The target is 65-kDa microtubule-associated protein 2 from Zea mays.

Target sequence: MAMLLFNRFILEKLGGTLMEQLAKIEPMLEDLRRRRDERVNEFKAIQSNIVRLQAENSGAIDQGDPAAPVVDENDLSLKRLGELKEHLNDLQTEKNGRLQKIDIQTNSIHEMCNIMSIDLKMALKDAHPSYAELGGSKPMSISNNSLDRLSEKVHALNHEKKQRLRKVA

Starting binder: PSPETRKDSAYIEIIEIFLAHDDGGDDDEEDKEFIDDLRTMMRKRRELRAKGYSADEAAIIVGAEARRNA

Nothing here has been measured: every structure and every effect on binding is a prediction.

## Design 1: H21F and G63A

The H21F/G63A variant is predicted to bind more strongly than the starting design. H21 lies against target R36 and L76; phenylalanine keeps both and adds R35 and R39, plausibly because its nonpolar ring suits the aliphatic stems of arginines. Position 63, in the third helix, makes no lasting contact either way, though alanine may stabilize the helix and share the credit. This becomes the reference.

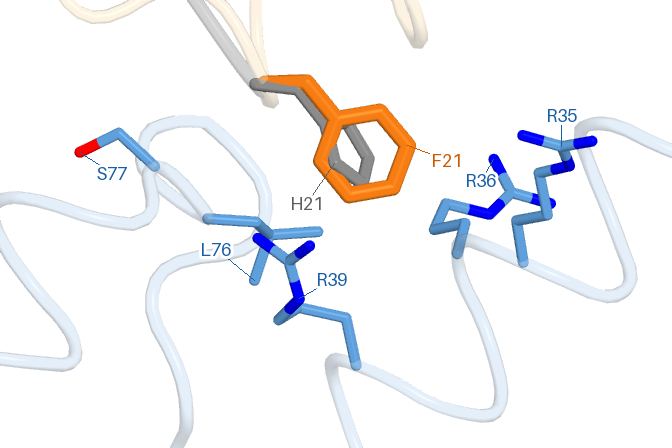
H21F near target R35, R36, R39 and L76, with the old side chain gray, the new one orange and target residues blue. Dashes in these pictures mark polar contacts in a single prediction; some don't hold up in repeat predictions, and the text doesn't count them.

## Design 2: P3L and D22M

Versus the reference, P3L/D22M is expected to bind about equally well. Leucine, early in the first helix, keeps proline's contacts with target L18 and M19 and adds L22. In the loop, D22 only grazes target S77, whereas methionine reaches M3. The extra hydrophobic contact brings no net benefit, and neither mutation is kept.

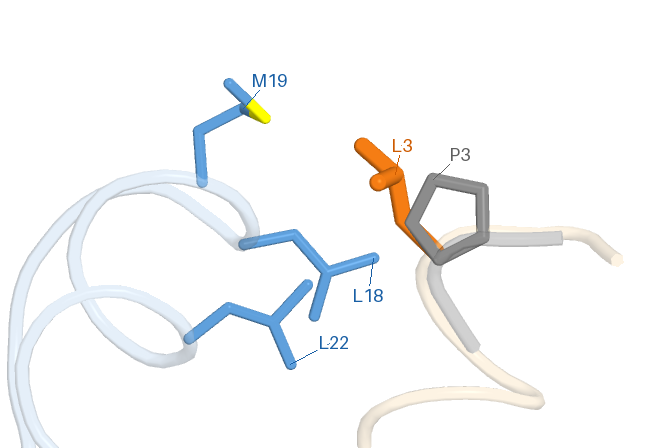
P3L beside target L18, M19 and L22.

## Design 3: E13F and A20G

For E13F/A20G, the modelled result is a large loss relative to the reference, with no reliable placement of the binder. Both positions are in the first helix. E13 forms salt bridges with target R33 and R36, which phenylalanine cannot replace. A20 nestles against target N74 and L76 and makes backbone hydrogen bonds to L76 and S77; glycine may loosen this arrangement.

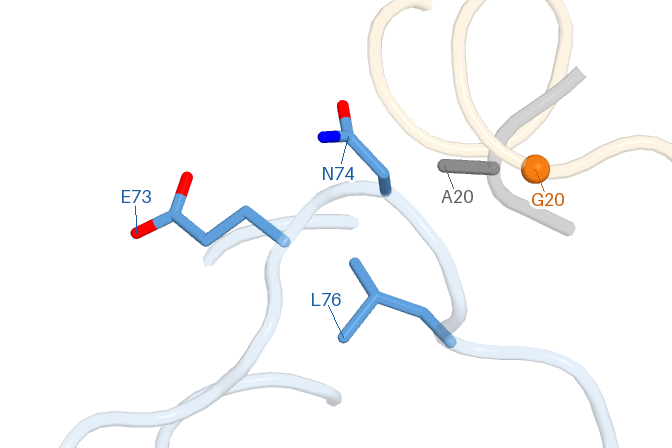
A20G overlaid on the reference pose, near target E73, N74 and L76.

## Design 4: E13L and D31M

E13L/D31M shows a loss in predicted affinity. Leucine still touches target L29 but gives up R33 and the salt bridges, the likeliest cause. In the second helix, methionine finds no stable partner where D31 brushes target M3.

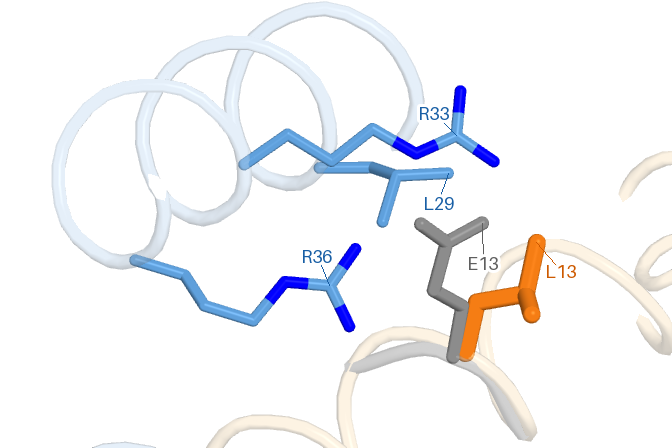
E13L with target L29, R33 and R36.

## Design 5: A20D and F34L

The A20D/F34L variant is computed to bind less strongly than the reference. Aspartate pairs with target R36, but the backbone hydrogen bond to S77 goes, and binder E13 loses its own bridge to R36 as the pose shifts. The new charge may simply compete with the old. In the second helix, leucine loses F34's contact with target F6.

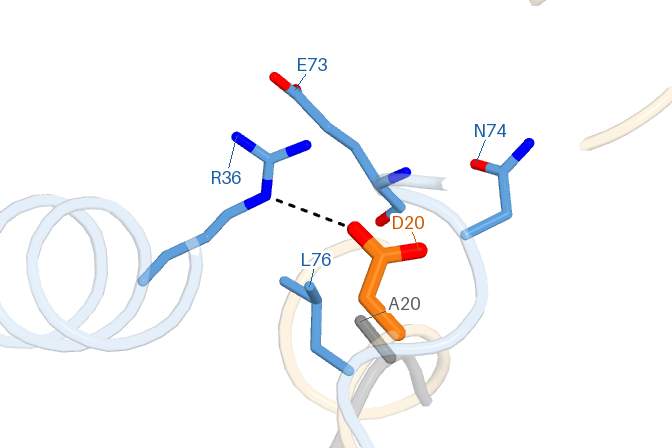
A20D among target R36, E73, N74 and L76.

## Design 6: E4I and E13L

Against the reference, E4I/E13L is predicted to bind far worse, and the complex cannot be modelled with confidence. E13L again removes the charge facing target R33 and R36. The fall is steeper than in design 4, so replacing E4, which rests on target L18, may add to the damage, though the contacts do not show how.

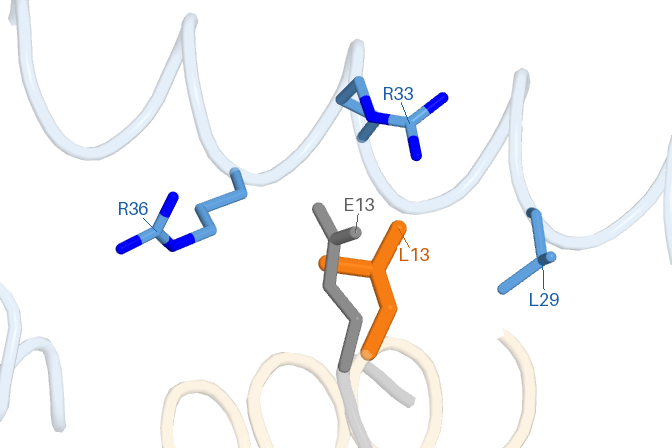
E13L facing target L29, R33 and R36.

## Design 7: I14L and I17L

With I14L/I17L, the prediction is a loss relative to the reference. In the middle of the first helix, L14 holds target L29 but loses L32, while L17 keeps isoleucine's partners, L32, R33 and R36. Binder E13 also loses its bridge to R36. These swaps preserve size and hydrophobicity, so side-chain shape seems to matter here.

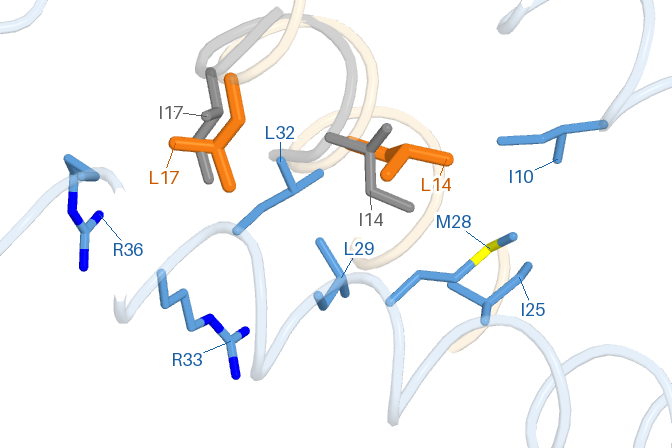
I14L and I17L against target L29, L32, R33 and R36.

## Design 8: E13P and D23F

E13P/D23F shows a large drop in computed affinity and yields no trustworthy pose. Proline removes the charge that pairs with target R33 and R36 and probably distorts the helix. Phenylalanine replaces a loop aspartate lying against target K79, so either mutation could contribute.

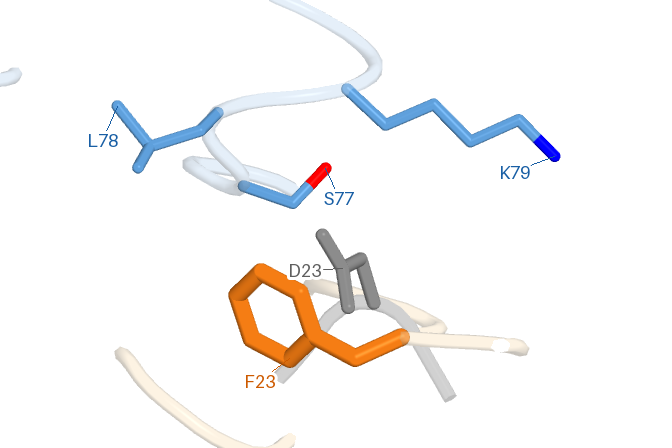
D23F overlaid on the reference pose, beside target S77, L78 and K79.

## Design 9: I17W and F34L

The I17W/F34L variant is expected to bind far less strongly than the reference, and its position on the target is uncertain. Tryptophan is probably too bulky for the space I17 fills among target L32, R33 and R36. F34L, as in design 5, also removes the ring that meets target F6.

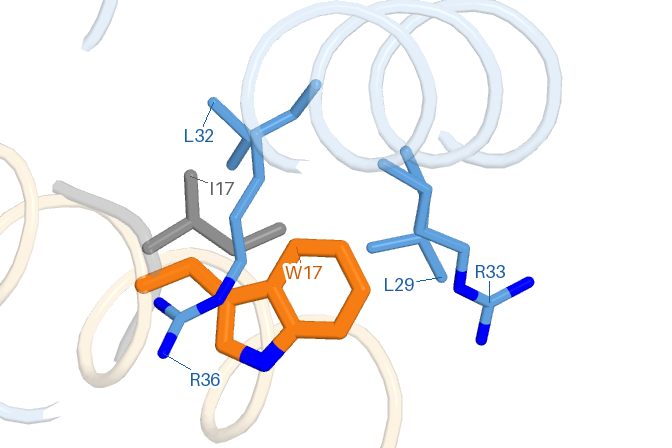
I17W amid target L29, L32, R33 and R36.

## Design 10: F21V and F34W

Versus the reference, F21V/F34W binds far worse in the model. Valine retains target L76 but appears too short to reach R35, R36 and R39. Tryptophan trades target F6 for M3. The binder shifts, and its E13 loses the bridge to target R36.

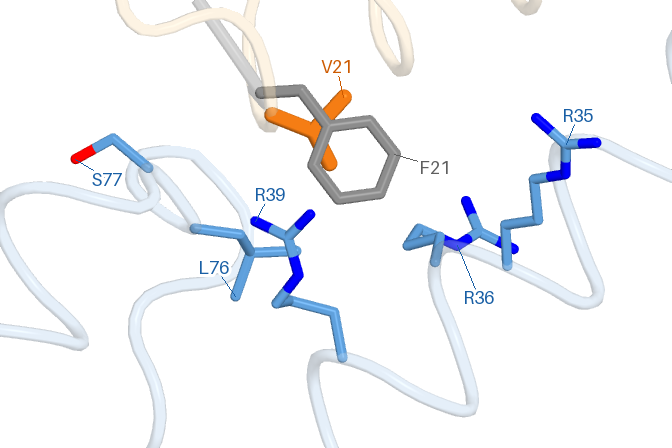
F21V near target R35, R36, R39 and L76.

## Design 11: I15F and I17Y

For I15F/I17Y, the predicted result is a large loss. Position 15 touches target F6 before and after, and tyrosine adds target L29 to the partners of I17. Yet the pose moves, binder E13 loses its bridge to R36, and binder F18 leaves target A2 and M3. The larger rings seem to displace the helix.

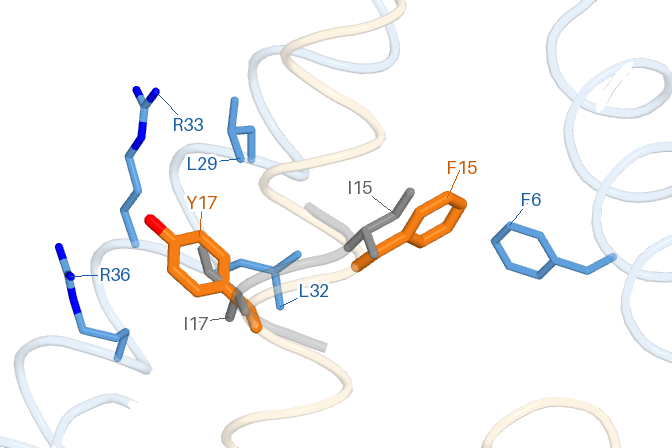
I15F and I17Y with target F6, L29, L32, R33 and R36.

## Design 12: Y11F and I15Q

Y11F/I15Q comes out with lower predicted affinity. Phenylalanine adds target N7 and L11 to tyrosine's contact with I10, and glutamine stays on target F6 while hydrogen bonding to N7. The binder moves, however, pulling its F18 off target A2 and M3 and its D23 off K79. These losses may outweigh the local gains.

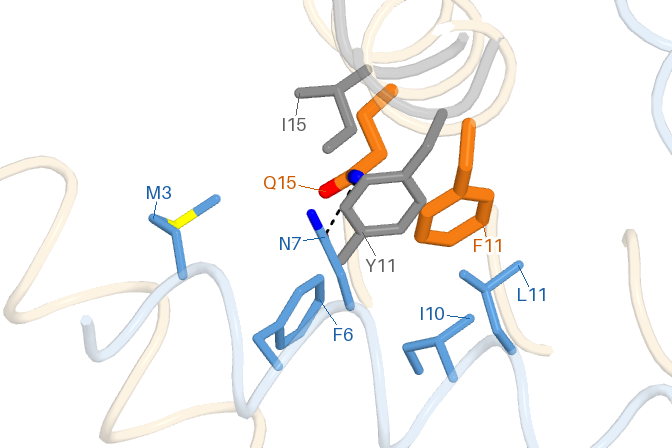
Y11F and I15Q near target F6, N7, I10 and L11.

## Design 13: F21Y and D23E

The F21Y/D23E variant is modelled as binding less strongly than the reference. The longer glutamate gains hydrogen bonds to the backbone of target L78 and K79. In the shifted pose, though, tyrosine keeps only target R39, losing R35, R36 and L76. Its hydroxyl may fit poorly there, or the new loop contacts may draw it away.

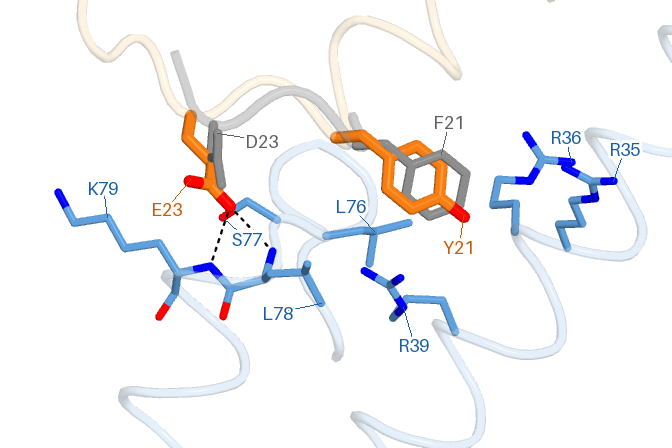
F21Y and D23E with target R36, R39, L76, L78 and K79.

## Design 14: E4M and A20P

Against the reference, E4M/A20P is predicted to bind far worse, with no dependable pose. Proline lacks an amide hydrogen and restricts the backbone, which probably upsets A20's hydrogen bonding to target L76 and S77. The effect of methionine, replacing E4 beside target L18, cannot be separated out.

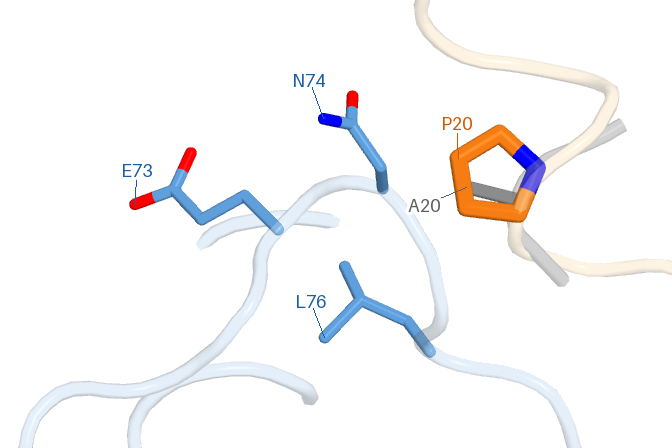
A20P next to target E73, N74 and L76.

## Design 15: A20L and F21D

For A20L/F21D, the computed result is a large loss, and the binder cannot be placed reliably. Leucine may crowd target N74 and L76. Aspartate might seem to suit target R35, R36 and R39, but it lacks the broad nonpolar face that F21 lays against them.

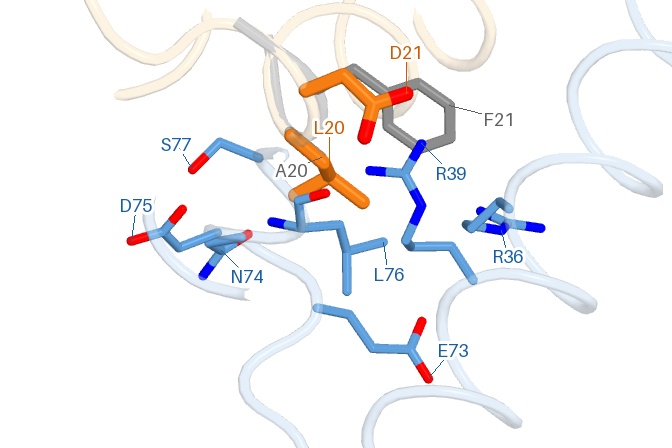
A20L and F21D overlaid on the reference pose, near target R36, R39, N74 and L76.

## Design 16: D22M and D31A

D22M/D31A shows a gain in predicted affinity. The aspartates only skim target S77 and M3, respectively, whereas methionine and alanine both settle against target M1. The pose adjusts, bringing binder F18 onto target L32 and binder F21 onto L4. Removing these charges plausibly suits the target's hydrophobic N-terminus. D22M gave no net gain alongside P3L, so D31A or the pairing may be what counts. This is the new reference, carrying H21F and G63A as well.

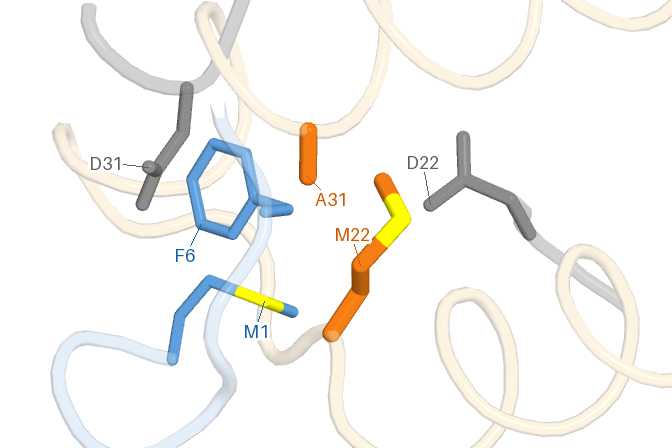
D22M and D31A near target M1 and F6, with the old binder overlaid on the new pose.

## Design 17: A31D and T40S

The A31D/T40S variant is expected to bind less strongly than the new reference. The restored aspartate only brushes target M1 and L4, and as the pose shifts, binder D37 loses its salt bridge with target R8. Position 40, in the second helix, has no lasting contact either way, so the charge at 31 is the likelier cause.

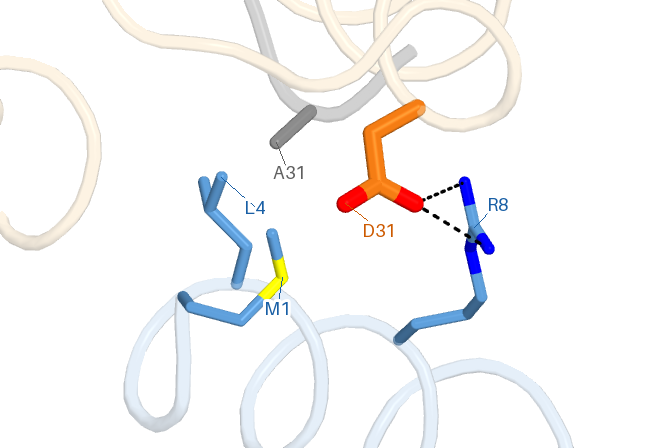
A31D near target M1, L4 and R8, with the old binder overlaid on the new pose.

## Design 18: F34I and D37E

Versus the reference, F34I/D37E is predicted to bind about equally well. Isoleucine exchanges F34's contact, now with target L11, for F6 and N7. Glutamate gives up the salt bridge with target R8 and just grazes L11. Either these positions are tolerant or the effects cancel; neither mutation is kept.

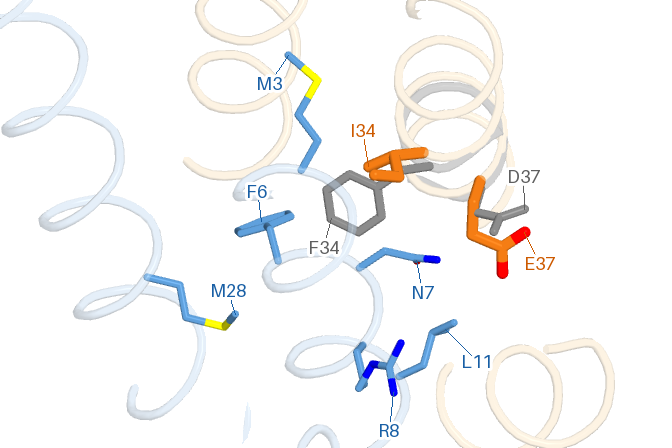
F34I and D37E with target F6, N7, R8 and L11.

## Design 19: T5E and F21E

For T5E/F21E, the modelled result is a large loss, with no credible pose. T5, early in the first helix, has no regular partner, whereas F21 lies against target L4, R36, R39 and L76. As in design 15, replacing the ring with an acid is the probable cause.

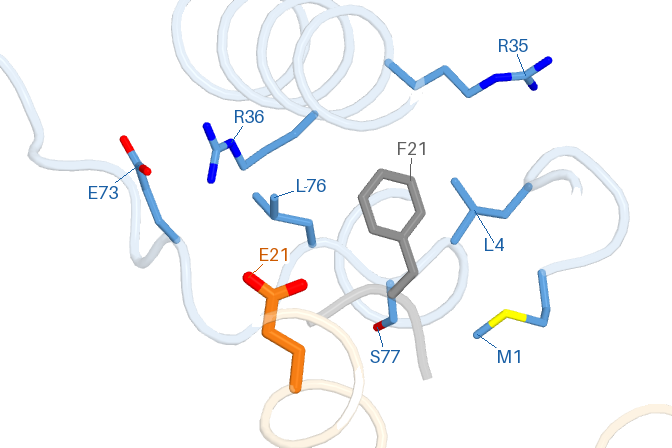
F21E overlaid on the reference pose, near target L4, R35, R36 and L76.

## What this target wants from a binder

The best overall is design 16, carrying H21F, D22M, D31A and G63A. It is predicted to bind far better than the starting design, with a confidently modelled interface.

Final binder: PSPETRKDSAYIEIIEIFLAFMDGGDDDEEAKEFIDDLRTMMRKRRELRAKGYSADEAAIIVAAEARRNA

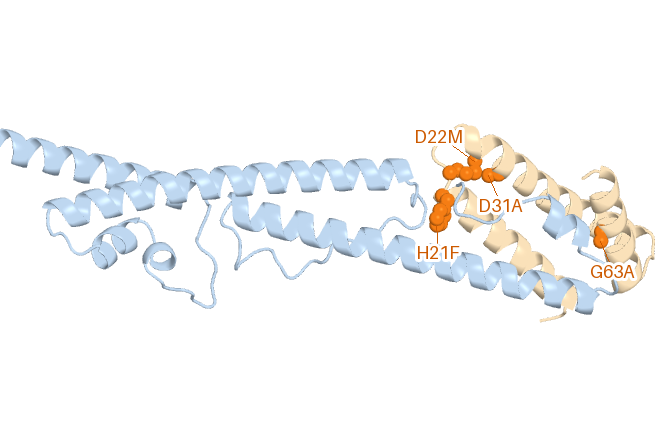
The final complex, with the target pale blue, the binder pale orange and side chains that differ from the start as orange spheres.

Because mutations came in pairs, preferences at single positions are inferences. The predictions favor a first helix with glutamate at 13 to pair with target R33 and R36, isoleucines at 14 and 17 against the patch around target L32, and alanine at 20, where the backbone bonds to target L76 and S77. At 21 they favor phenylalanine, spanning target L76 and the neighboring arginines.

They also favor nonpolar residues facing target M1, with methionine at 22 and alanine at 31. Binder positions 3, 34 and 37 appear to allow some variation. In the final model, the third helix adds contacts along target E12 to Q21, including A63 against L14.

The predictions argue against removing the charge at 13, placing aromatic bulk at 17, putting proline at 13 or 20, and using an acid at 20, 21 or 31. Added contacts are no guarantee of a predicted gain, particularly when the binder shifts and loses the bridge between its E13 and target R36.